# Mutating a nanobody against bacteriophage lambda head decoration protein D

Target, protein D: MGLQPVKTTFSSGVPVWQKVDQTAQGGFVLDTTGLTLGNTIAAGTAIVIDEATRKAKPTTADTDTPAGLLYEDVKIEVGATLDVVIAGTIYARRGPAVSAALKAKMPRITFSNSF

Starting nanobody, numbered sequentially like the target: QVQLVESGGGLVQAGGSLRLSCAASGIRFRFNPMAWYRQDPGKQRALVARITHVGTTTYDDSVKGRFTISRDNAKNTVHLQMNSLKPEDTAVYYCNAKYGDDDPPYWGQGTQVTVSS

This is the structural model for those sequences.
């Protein structure tokens, strides 16, 4: 077995997650309403889900109730799917800022200031 | 070092249009919310428009429907398309970047917009 696959750069270039304890994998489709198609939602973005429709989108306000944080970068396009981390430890400074109000609603996620 | 460089300001007649641009360097642009503020003489800077890293926008009520904020993450630029300009839109416009609640805001040098009647 001499296969040497080209490991392209990870979607963000550096690992965002220190530890992933639990995800709500699969089944969520991105709600692109109000988003710029073609851009990327960064790993670590706070995500709201609608269980009835199985759709998910980034938070837009500190009053939202996020289910968790985006596992890996997602391109904004119709039909895009995404995974949400509901418990784990993230390197907070390697992704988008998450407000104190939103962090308080995700007590199973530790925001590490480690590098 | 963080640099925000505005361009596109100038003199325009009422009813006209301008497009402001802000080139950013030294920040993690794709993670940063970006904004345009305006400043009138003797007053504090006031928010005009804001765009999150995912494209969600917020506008001051006085510019809704006339101004559009946008971003180009490939070029690290944010734009303000200003349509149906009025004399009261006359001000210095500033590009702004602030990563999170505890981080310092960064400002460009400002670009003058003057709308004549």
């Amino acid at each position: 077995m001499g296969l040497q696959p080209v490991k392209t750069t990870f979607s963000s270039g550096v690992p965002v997650w220190q530890k992933v304890d639990q995800t709500a994998q699969g089944g969520f489709v991105l709600d692109t309403t109000g988003l710029t198609l073609g851009n990327t939602i960064a790993a670590g973005t706070a995500i709201v889900i609608d269980e009835a429709t199985r759709k998910a989108k980034p938070t837009t306000a500190d009053t939202d109730t996020p289910a968790g944080l985006l596992y890996e970068d997602v391109k904004i396009e119709v039909g895009a799917t995404l995974d949400v981390v509901i418990a784990g430890t993230i390197y907070a400074r390697r992704g988008p800022a998450v407000s104190a109000a939103l962090k308080a609603k995700m007590p199973r996620i530790t925001f590490s200031n480690s590098f | 070092q963080v640099q925000l460089v505005e361009s596109g300001g100038g003199l325009v007649q009422a009813g006209g249009s301008l497009r402001l641009s802000c080139a950013a360097s030294g920040i993690r642009f794709r993670f940063n919310p970006m904004a345009w503020y305006r400043q009138d003489p003797g007053k504090q800077r006031a928010l005009v428009a804001r765009i999150t890293h995912v494209g969600t926008t917020t506008y001051d009520d006085s510019v809704k429907g006339r101004f559009t904020i946008s971003r180009d993450n490939a070029k690290n630029t944010v734009h303000l398309q200003m349509n149906s300009l009025k004399p009261e839109d006359t001000a210095v416009y500033y590009c702004n970047a602030k990563y999170g609640d505890d981080d310092p805001p960064y400002w460009g040098q400002g670009t003058q917009v003057t709308v004549s009647s």

All structures and effects on binding described here were computed, not measured.

## 1. Arg28 to Pro and Thr56 to Phe

In the nanobody's CDR1, Arg28 hydrogen-bonded to the backbone of the target's Arg93; in CDR2, Thr56 rested against the target's Thr60. With both mutations introduced, the predicted verdict for binding was improvement, and this variant became the working design.

Pro28 made no lasting contact, but Phe56 spread across the target's Gly34, Leu35, Pro58 and Thr60. The nanobody's Tyr99 gained a hydrogen bond to the backbone of target Ala92. Added nonpolar contact may have helped, although neither mutation was tested alone.

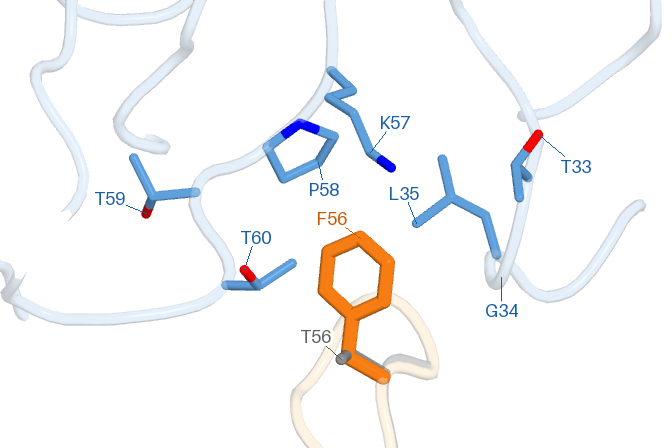
Thr56 to Phe, with the old side chain gray, the new one orange, and target residues, including Gly34, Leu35, Pro58 and Thr60, blue. Throughout, dashed lines are the polar contacts of just the one model drawn; only those that persist from model to model count as bonds in the text.

## 2. Phe56 to Tyr and Asp103 to Asn

Phe56 covered the patch around the target's Leu35, while Asp103 in CDR3 formed a salt bridge with the target's Arg93. For this variant, the predicted strength of binding shrank.

Tyr56 kept the same partners, but uncharged Asn103 lost the bridge. His53 gained a hydrogen bond to the target's Ala42 backbone, while Tyr99 lost its hold on target Ala92 and Arg93 and its bond to Gly95. Removing the charge probably loosened CDR3.

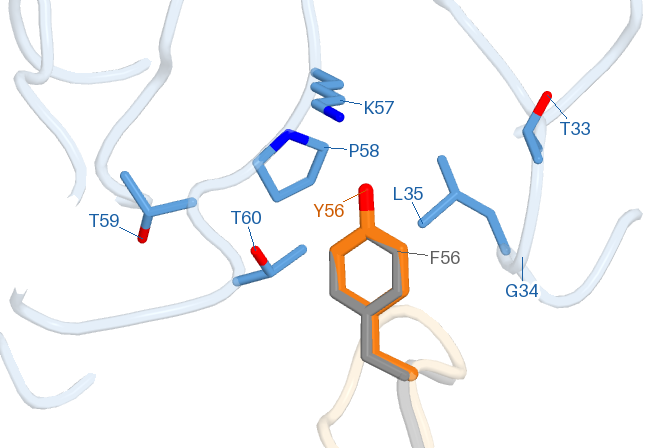
Phe56 to Tyr beside target Gly34, Leu35, Pro58 and Thr60.

## 3. His53 to Tyr and Asp103 to Gly

His53 in CDR2 hydrogen-bonded to the target's Thr45 and lay against Pro96; Asp103 paired with target Arg93. Binding was predicted to be greatly weakened relative to the working design.

No reliable binding arrangement emerged. Glycine cannot form a salt bridge, and tyrosine may have been too large for the histidine site.

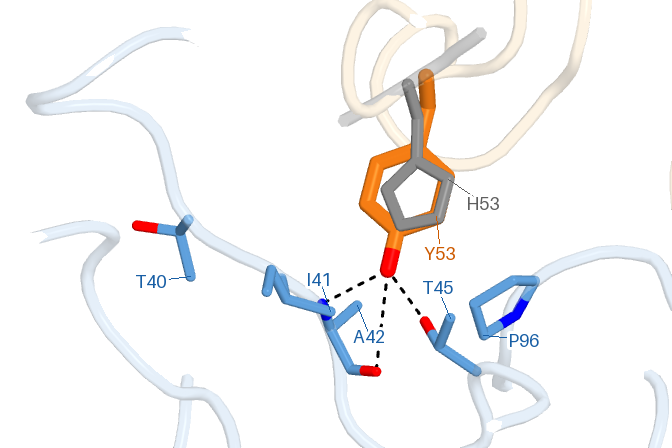
His53 to Tyr near target Ala42, Thr45 and Pro96.

## 4. Tyr99 to Leu and Asp103 to Gln

Tyr99 in CDR3 lay along the target's Arg93 and Gly95 to Ala97, hydrogen-bonding to the backbone at Ala92, Gly95 and Ala97. Asp103 supplied the neighboring salt bridge. The modelled complex bearing both mutations was likely far looser.

The nanobody could not be placed with confidence. Losing tyrosine's ring and hydroxyl along with aspartate's charge plausibly left CDR3 unanchored.

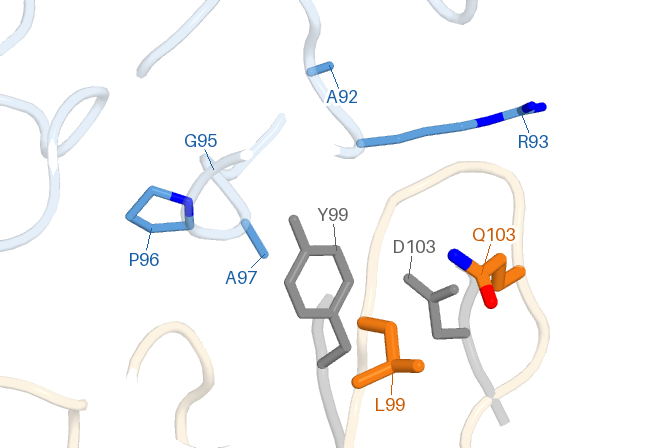
Tyr99 to Leu and Asp103 to Gln beside target Ala92, Arg93, Gly95, Pro96 and Ala97.

## 5. Phe56 to Pro and Asp103 to Glu

Phe56 still covered the target's Leu35 patch, and Asp103 met the target's Arg93. This pair of mutations was predicted to be strongly unfavorable for binding.

Again the placement was uncertain, so no contacts could explain the result. Proline may have distorted CDR2, or the longer glutamate may have mispositioned its charge.

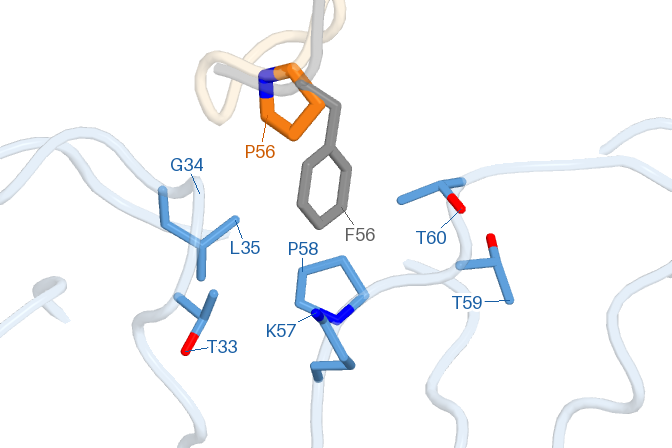
Phe56 to Pro near target Gly34, Leu35, Pro58 and Thr60.

## 6. Tyr99 to Arg and Asp101 to Trp

Tyr99 gripped the target loop from Ala92 to Ala97, whereas Asp101, also in CDR3, only grazed the target's Ser99 and Ala100. With these mutations, the computed verdict for binding was severe impairment.

The model gave no dependable orientation. Arg99 would have put positive charge near the target's Arg93, and bulky Trp101 may also have interfered.

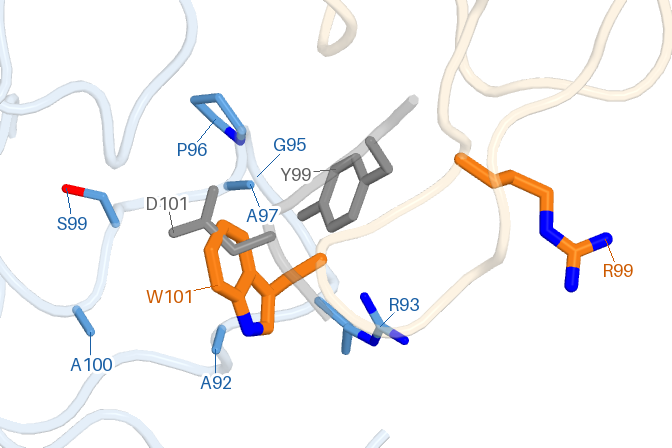
Tyr99 to Arg and Asp101 to Trp, overlaid on the working design's pose, near target Arg93, Pro96, Ser99 and Ala100.

## 7. Val54 to Tyr and Phe56 to Val

Val54 in CDR2 touched the target's Leu35, Ile41 and Pro58 and shared a backbone hydrogen bond with Thr36. Phe56 also touched Leu35 and Pro58. For this variant, the predicted strength of binding grew, and it became the working design.

Tyr54 kept valine's contacts, reached the target's Thr45 and hydrogen-bonded to the Thr59 backbone. Val56 touched only Thr60. His53 gained contact and a hydrogen bond with target Ala42, while Tyr99 lost its bond to Ala97. A ring at 54 apparently filled this nonpolar site well enough to offset the smaller residue at 56.

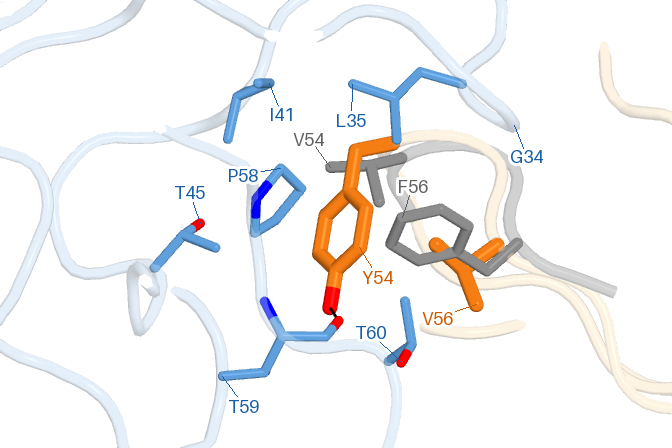
Val54 to Tyr and Phe56 to Val among target Leu35, Ile41, Thr45, Pro58, Thr59 and Thr60.

## 8. Tyr54 to Gln and Val56 to Leu

Tyr54 filled the site between the target's Leu35, Ile41, Thr45 and Pro58, while Val56 touched Thr60. The prediction called binding greatly weakened relative to the working design.

Gln54 retained only the target's Ile41 and Pro58 and lost both hydrogen bonds. Leu56 additionally reached Gly34 and Leu35, but this apparently could not compensate for a flexible, polar residue at 54.

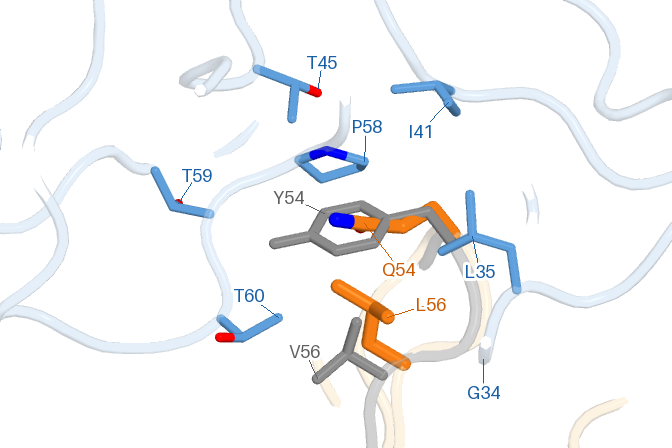
Tyr54 to Gln and Val56 to Leu near target Leu35, Ile41, Pro58 and Thr60.

## 9. Gly55 to Asp and Val56 to Asn

Gly55 in CDR2 brushed the target's Gly34 and Thr36, and Val56 leaned on Thr60. The modelled complex was likely much looser than with the working design.

Asp55 hydrogen-bonded to the target's Thr36 and Asn39, and Asn56 kept Thr60. However, Tyr54 lost target Ile41, and Tyr99 lost its bonds to Ala92 and Gly95. The new polar contacts may have pulled the nanobody out of register.

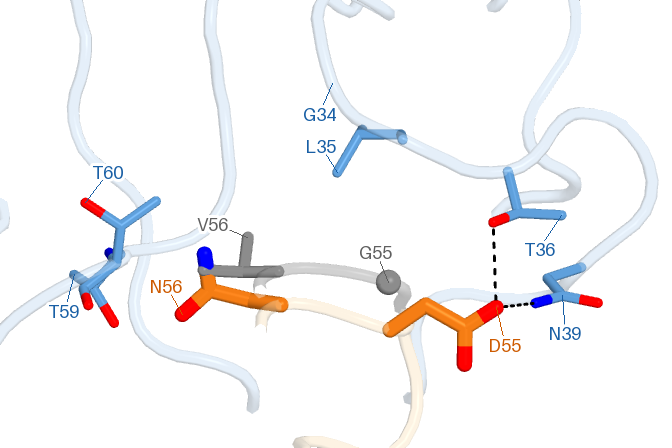
Gly55 to Asp and Val56 to Asn near target Thr36, Asn39 and Thr60.

## 10. Tyr54 to Trp and Val56 to Tyr

Tyr54 occupied the target's nonpolar site, with hydrogen bonds to Thr36 and Thr59, and Val56 touched Thr60. Together the mutations were predicted to be favorable for binding, and both entered the working design.

Trp54 contacted the target's Leu35, Ile41, Pro58 and Thr60, giving up Thr45 and exchanging the earlier hydrogen bonds for one from its backbone to Asn39. Tyr56 touched only Thr60. The broader indole may have filled the site better, though Tyr56 could have contributed.

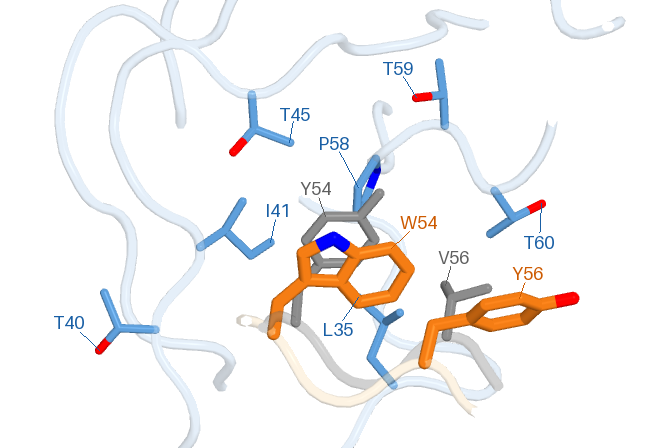
Tyr54 to Trp and Val56 to Tyr among target Leu35, Ile41, Pro58 and Thr60.

## 11. Trp54 to Tyr and Tyr99 to Phe

Trp54 sat against the target's Leu35, Ile41, Pro58 and Thr60, while Tyr99 hydrogen-bonded to the target backbone at Ala92 and Gly95. With both replaced, the predicted verdict was severe impairment of binding.

Tyr54 recovered its earlier contacts. Phe99, however, scarcely reached target Ala97, and Asp103 lost its salt bridge. Since Tyr54 had served well before, the missing hydroxyl at 99 was the likelier cause.

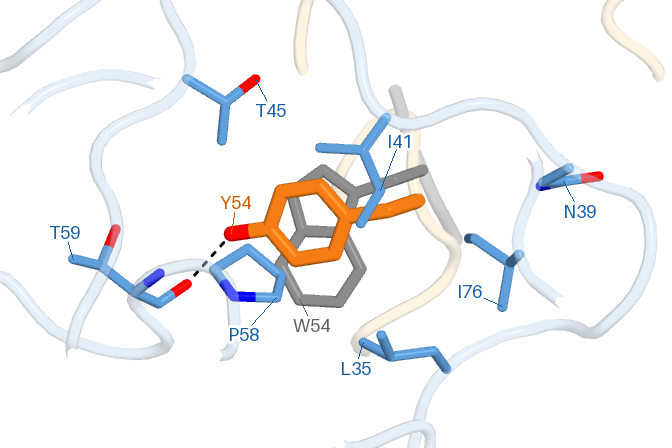
Trp54 to Tyr near target Leu35, Ile41, Thr45, Pro58 and Thr59.

## 12. His53 to Phe and Trp54 to Val

His53 hydrogen-bonded to the target's Thr45 and the Ala42 backbone, beside Trp54 in the nonpolar site. For this variant, the computed strength of binding shrank sharply.

Phe53 still touched target Thr45 and Pro96, but its ring could form neither hydrogen bond. Val54 lost Thr60, while Tyr56 gained Gly34, Leu35 and a bond to the Pro58 backbone. Both the lost polarity and the smaller side chain probably mattered.

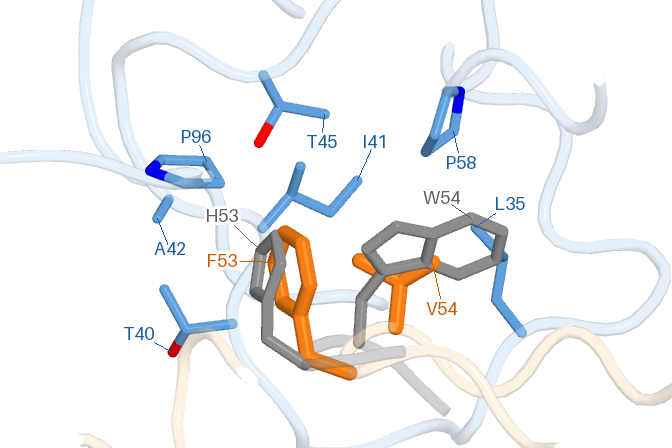
His53 to Phe and Trp54 to Val near target Leu35, Ile41, Ala42, Thr45, Pro58 and Pro96.

## 13. Phe31 to Ile and Tyr56 to Arg

Phe31 in CDR1 lay against the target's Ala42, Arg94, Gly95 and Pro96; Tyr56 touched Thr60. Binding was predicted to be far weaker than with the working design.

Ile31 reached only target Ala42 and Gly95, while Arg56 kept Thr60. The nanobody's Arg30 lost its salt bridge to target Asp73, and contacts at His53 and Trp54 shifted. The flat ring at 31 may have been needed to seat CDR1.

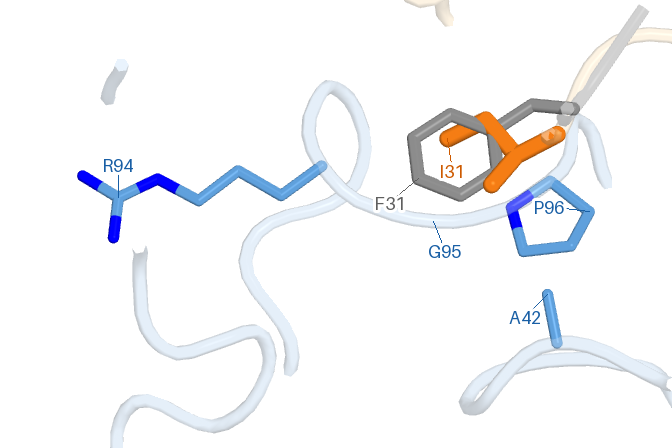
Phe31 to Ile beside target Ala42, Arg94, Gly95 and Pro96.

## 14. Arg30 to Lys and Tyr99 to Phe

Arg30 in CDR1 paired with the target's Asp73, and Tyr99 held the target loop around Gly95. The modelled complex bearing both mutations was likely far looser.

Lys30 kept the charge but made only glancing contact with target Ser12 and Asp73. Phe99 again merely grazed Ala97, and Trp54 lost Leu35 and Thr60. Both conservative mutations seemed to remove specific polar anchors.

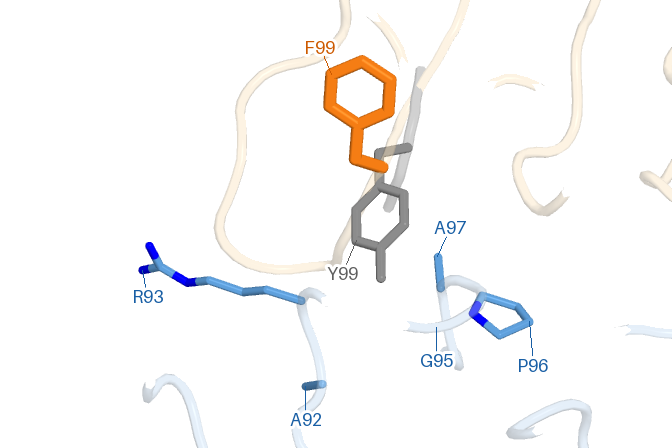
Tyr99 to Phe beside target Ala92, Arg93, Gly95, Pro96 and Ala97.

## 15. Trp54 to Tyr and Tyr99 to Ile

Trp54 filled the target's Leu35 site, and Tyr99 bonded to the backbone of target Ala92 and Gly95. The combination was predicted to be strongly unfavorable for binding.

Tyr54 made its familiar contacts, but Ile99 hardly met target Ala97, and the bridge from Asp103 to target Arg93 disappeared. The resemblance to variant 11 suggested that nonpolar bulk could not replace tyrosine at 99.

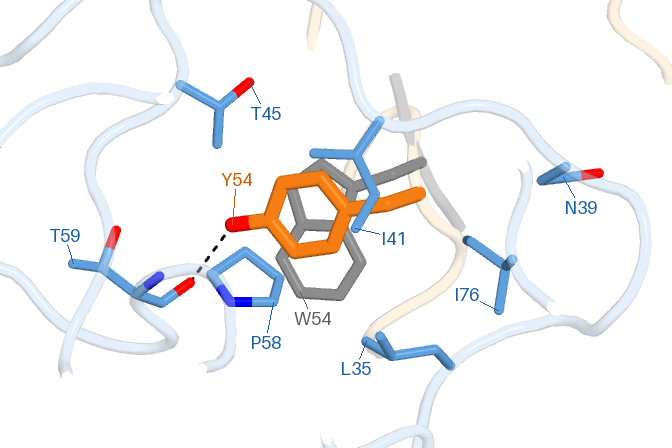
Trp54 to Tyr among target Leu35, Ile41, Thr45, Pro58 and Thr59.

## 16. Phe31 to Tyr and Asp101 to Glu

Phe31 touched the target's Ala42 and Arg94 to Pro96. Asp101 now contacted the target's Ser99 and hydrogen-bonded to the Ala100 backbone. With these mutations, the predicted verdict for binding was severe impairment.

Tyr31 gained target Phe10 but lost Pro96. Glu101 kept its contacts and added a salt bridge to the target's Lys103, while Trp54 lost Leu35 and Thr60. The extra bulk may have shifted the nanobody, but the contacts did not clearly explain so large a decline.

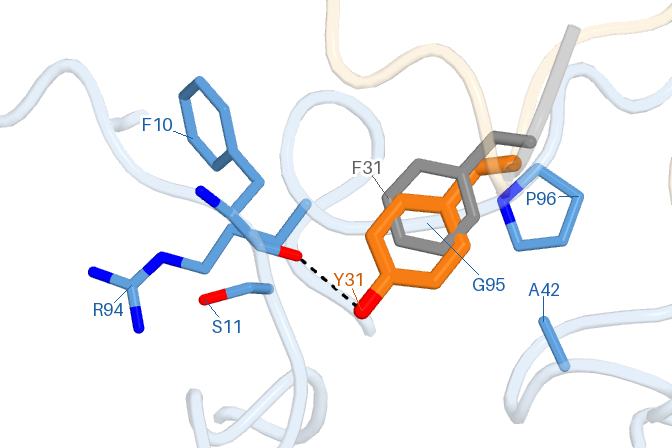
Phe31 to Tyr near target Phe10, Ala42, Arg94, Gly95 and Pro96.

## What the target wants from a binder

Variant 10 was the best overall, differing from the start by Pro28, Trp54 and Tyr56. Its interface was modelled with confidence, and its predicted binding was far better than the starting nanobody's.

Final sequence: QVQLVESGGGLVQAGGSLRLSCAASGIPFRFNPMAWYRQDPGKQRALVARITHWGYTTYDDSVKGRFTISRDNAKNTVHLQMNSLKPEDTAVYYCNAKYGDDDPPYWGQGTQVTVSS

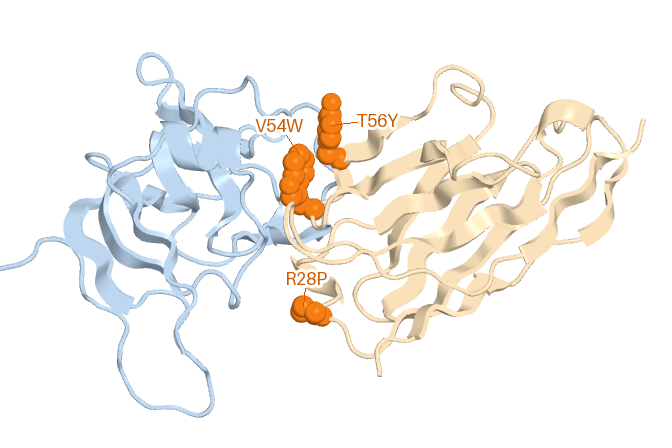
The final complex, with the target pale blue, the nanobody pale orange and side chains differing from the start as orange spheres.

Because mutations came in pairs, individual preferences remained inferences. The predictions favored a large aromatic residue at nanobody position 54, against the target's Leu35, Ile41 and Pro58. They favored His53 for hydrogen bonds to target Ala42 and Thr45, Phe31 against the target's Arg94 to Pro96, and Tyr99, with its hydroxyl, beside the backbone of target Ala92 and Gly95. Two salt bridges completed the interface: Arg30 to target Asp73, and Asp103 to target Arg93.

Position 56 was more permissive, with phenylalanine, valine and tyrosine each appearing in a working design, and the contact made by Arg28 was dispensable. The predictions argued against a flexible polar residue at 54, against replacing Gly55 or Asp101 in the combinations tried, and against even conservative changes at the anchors. New hydrogen bonds and salt bridges did not rescue variants that had lost established contacts.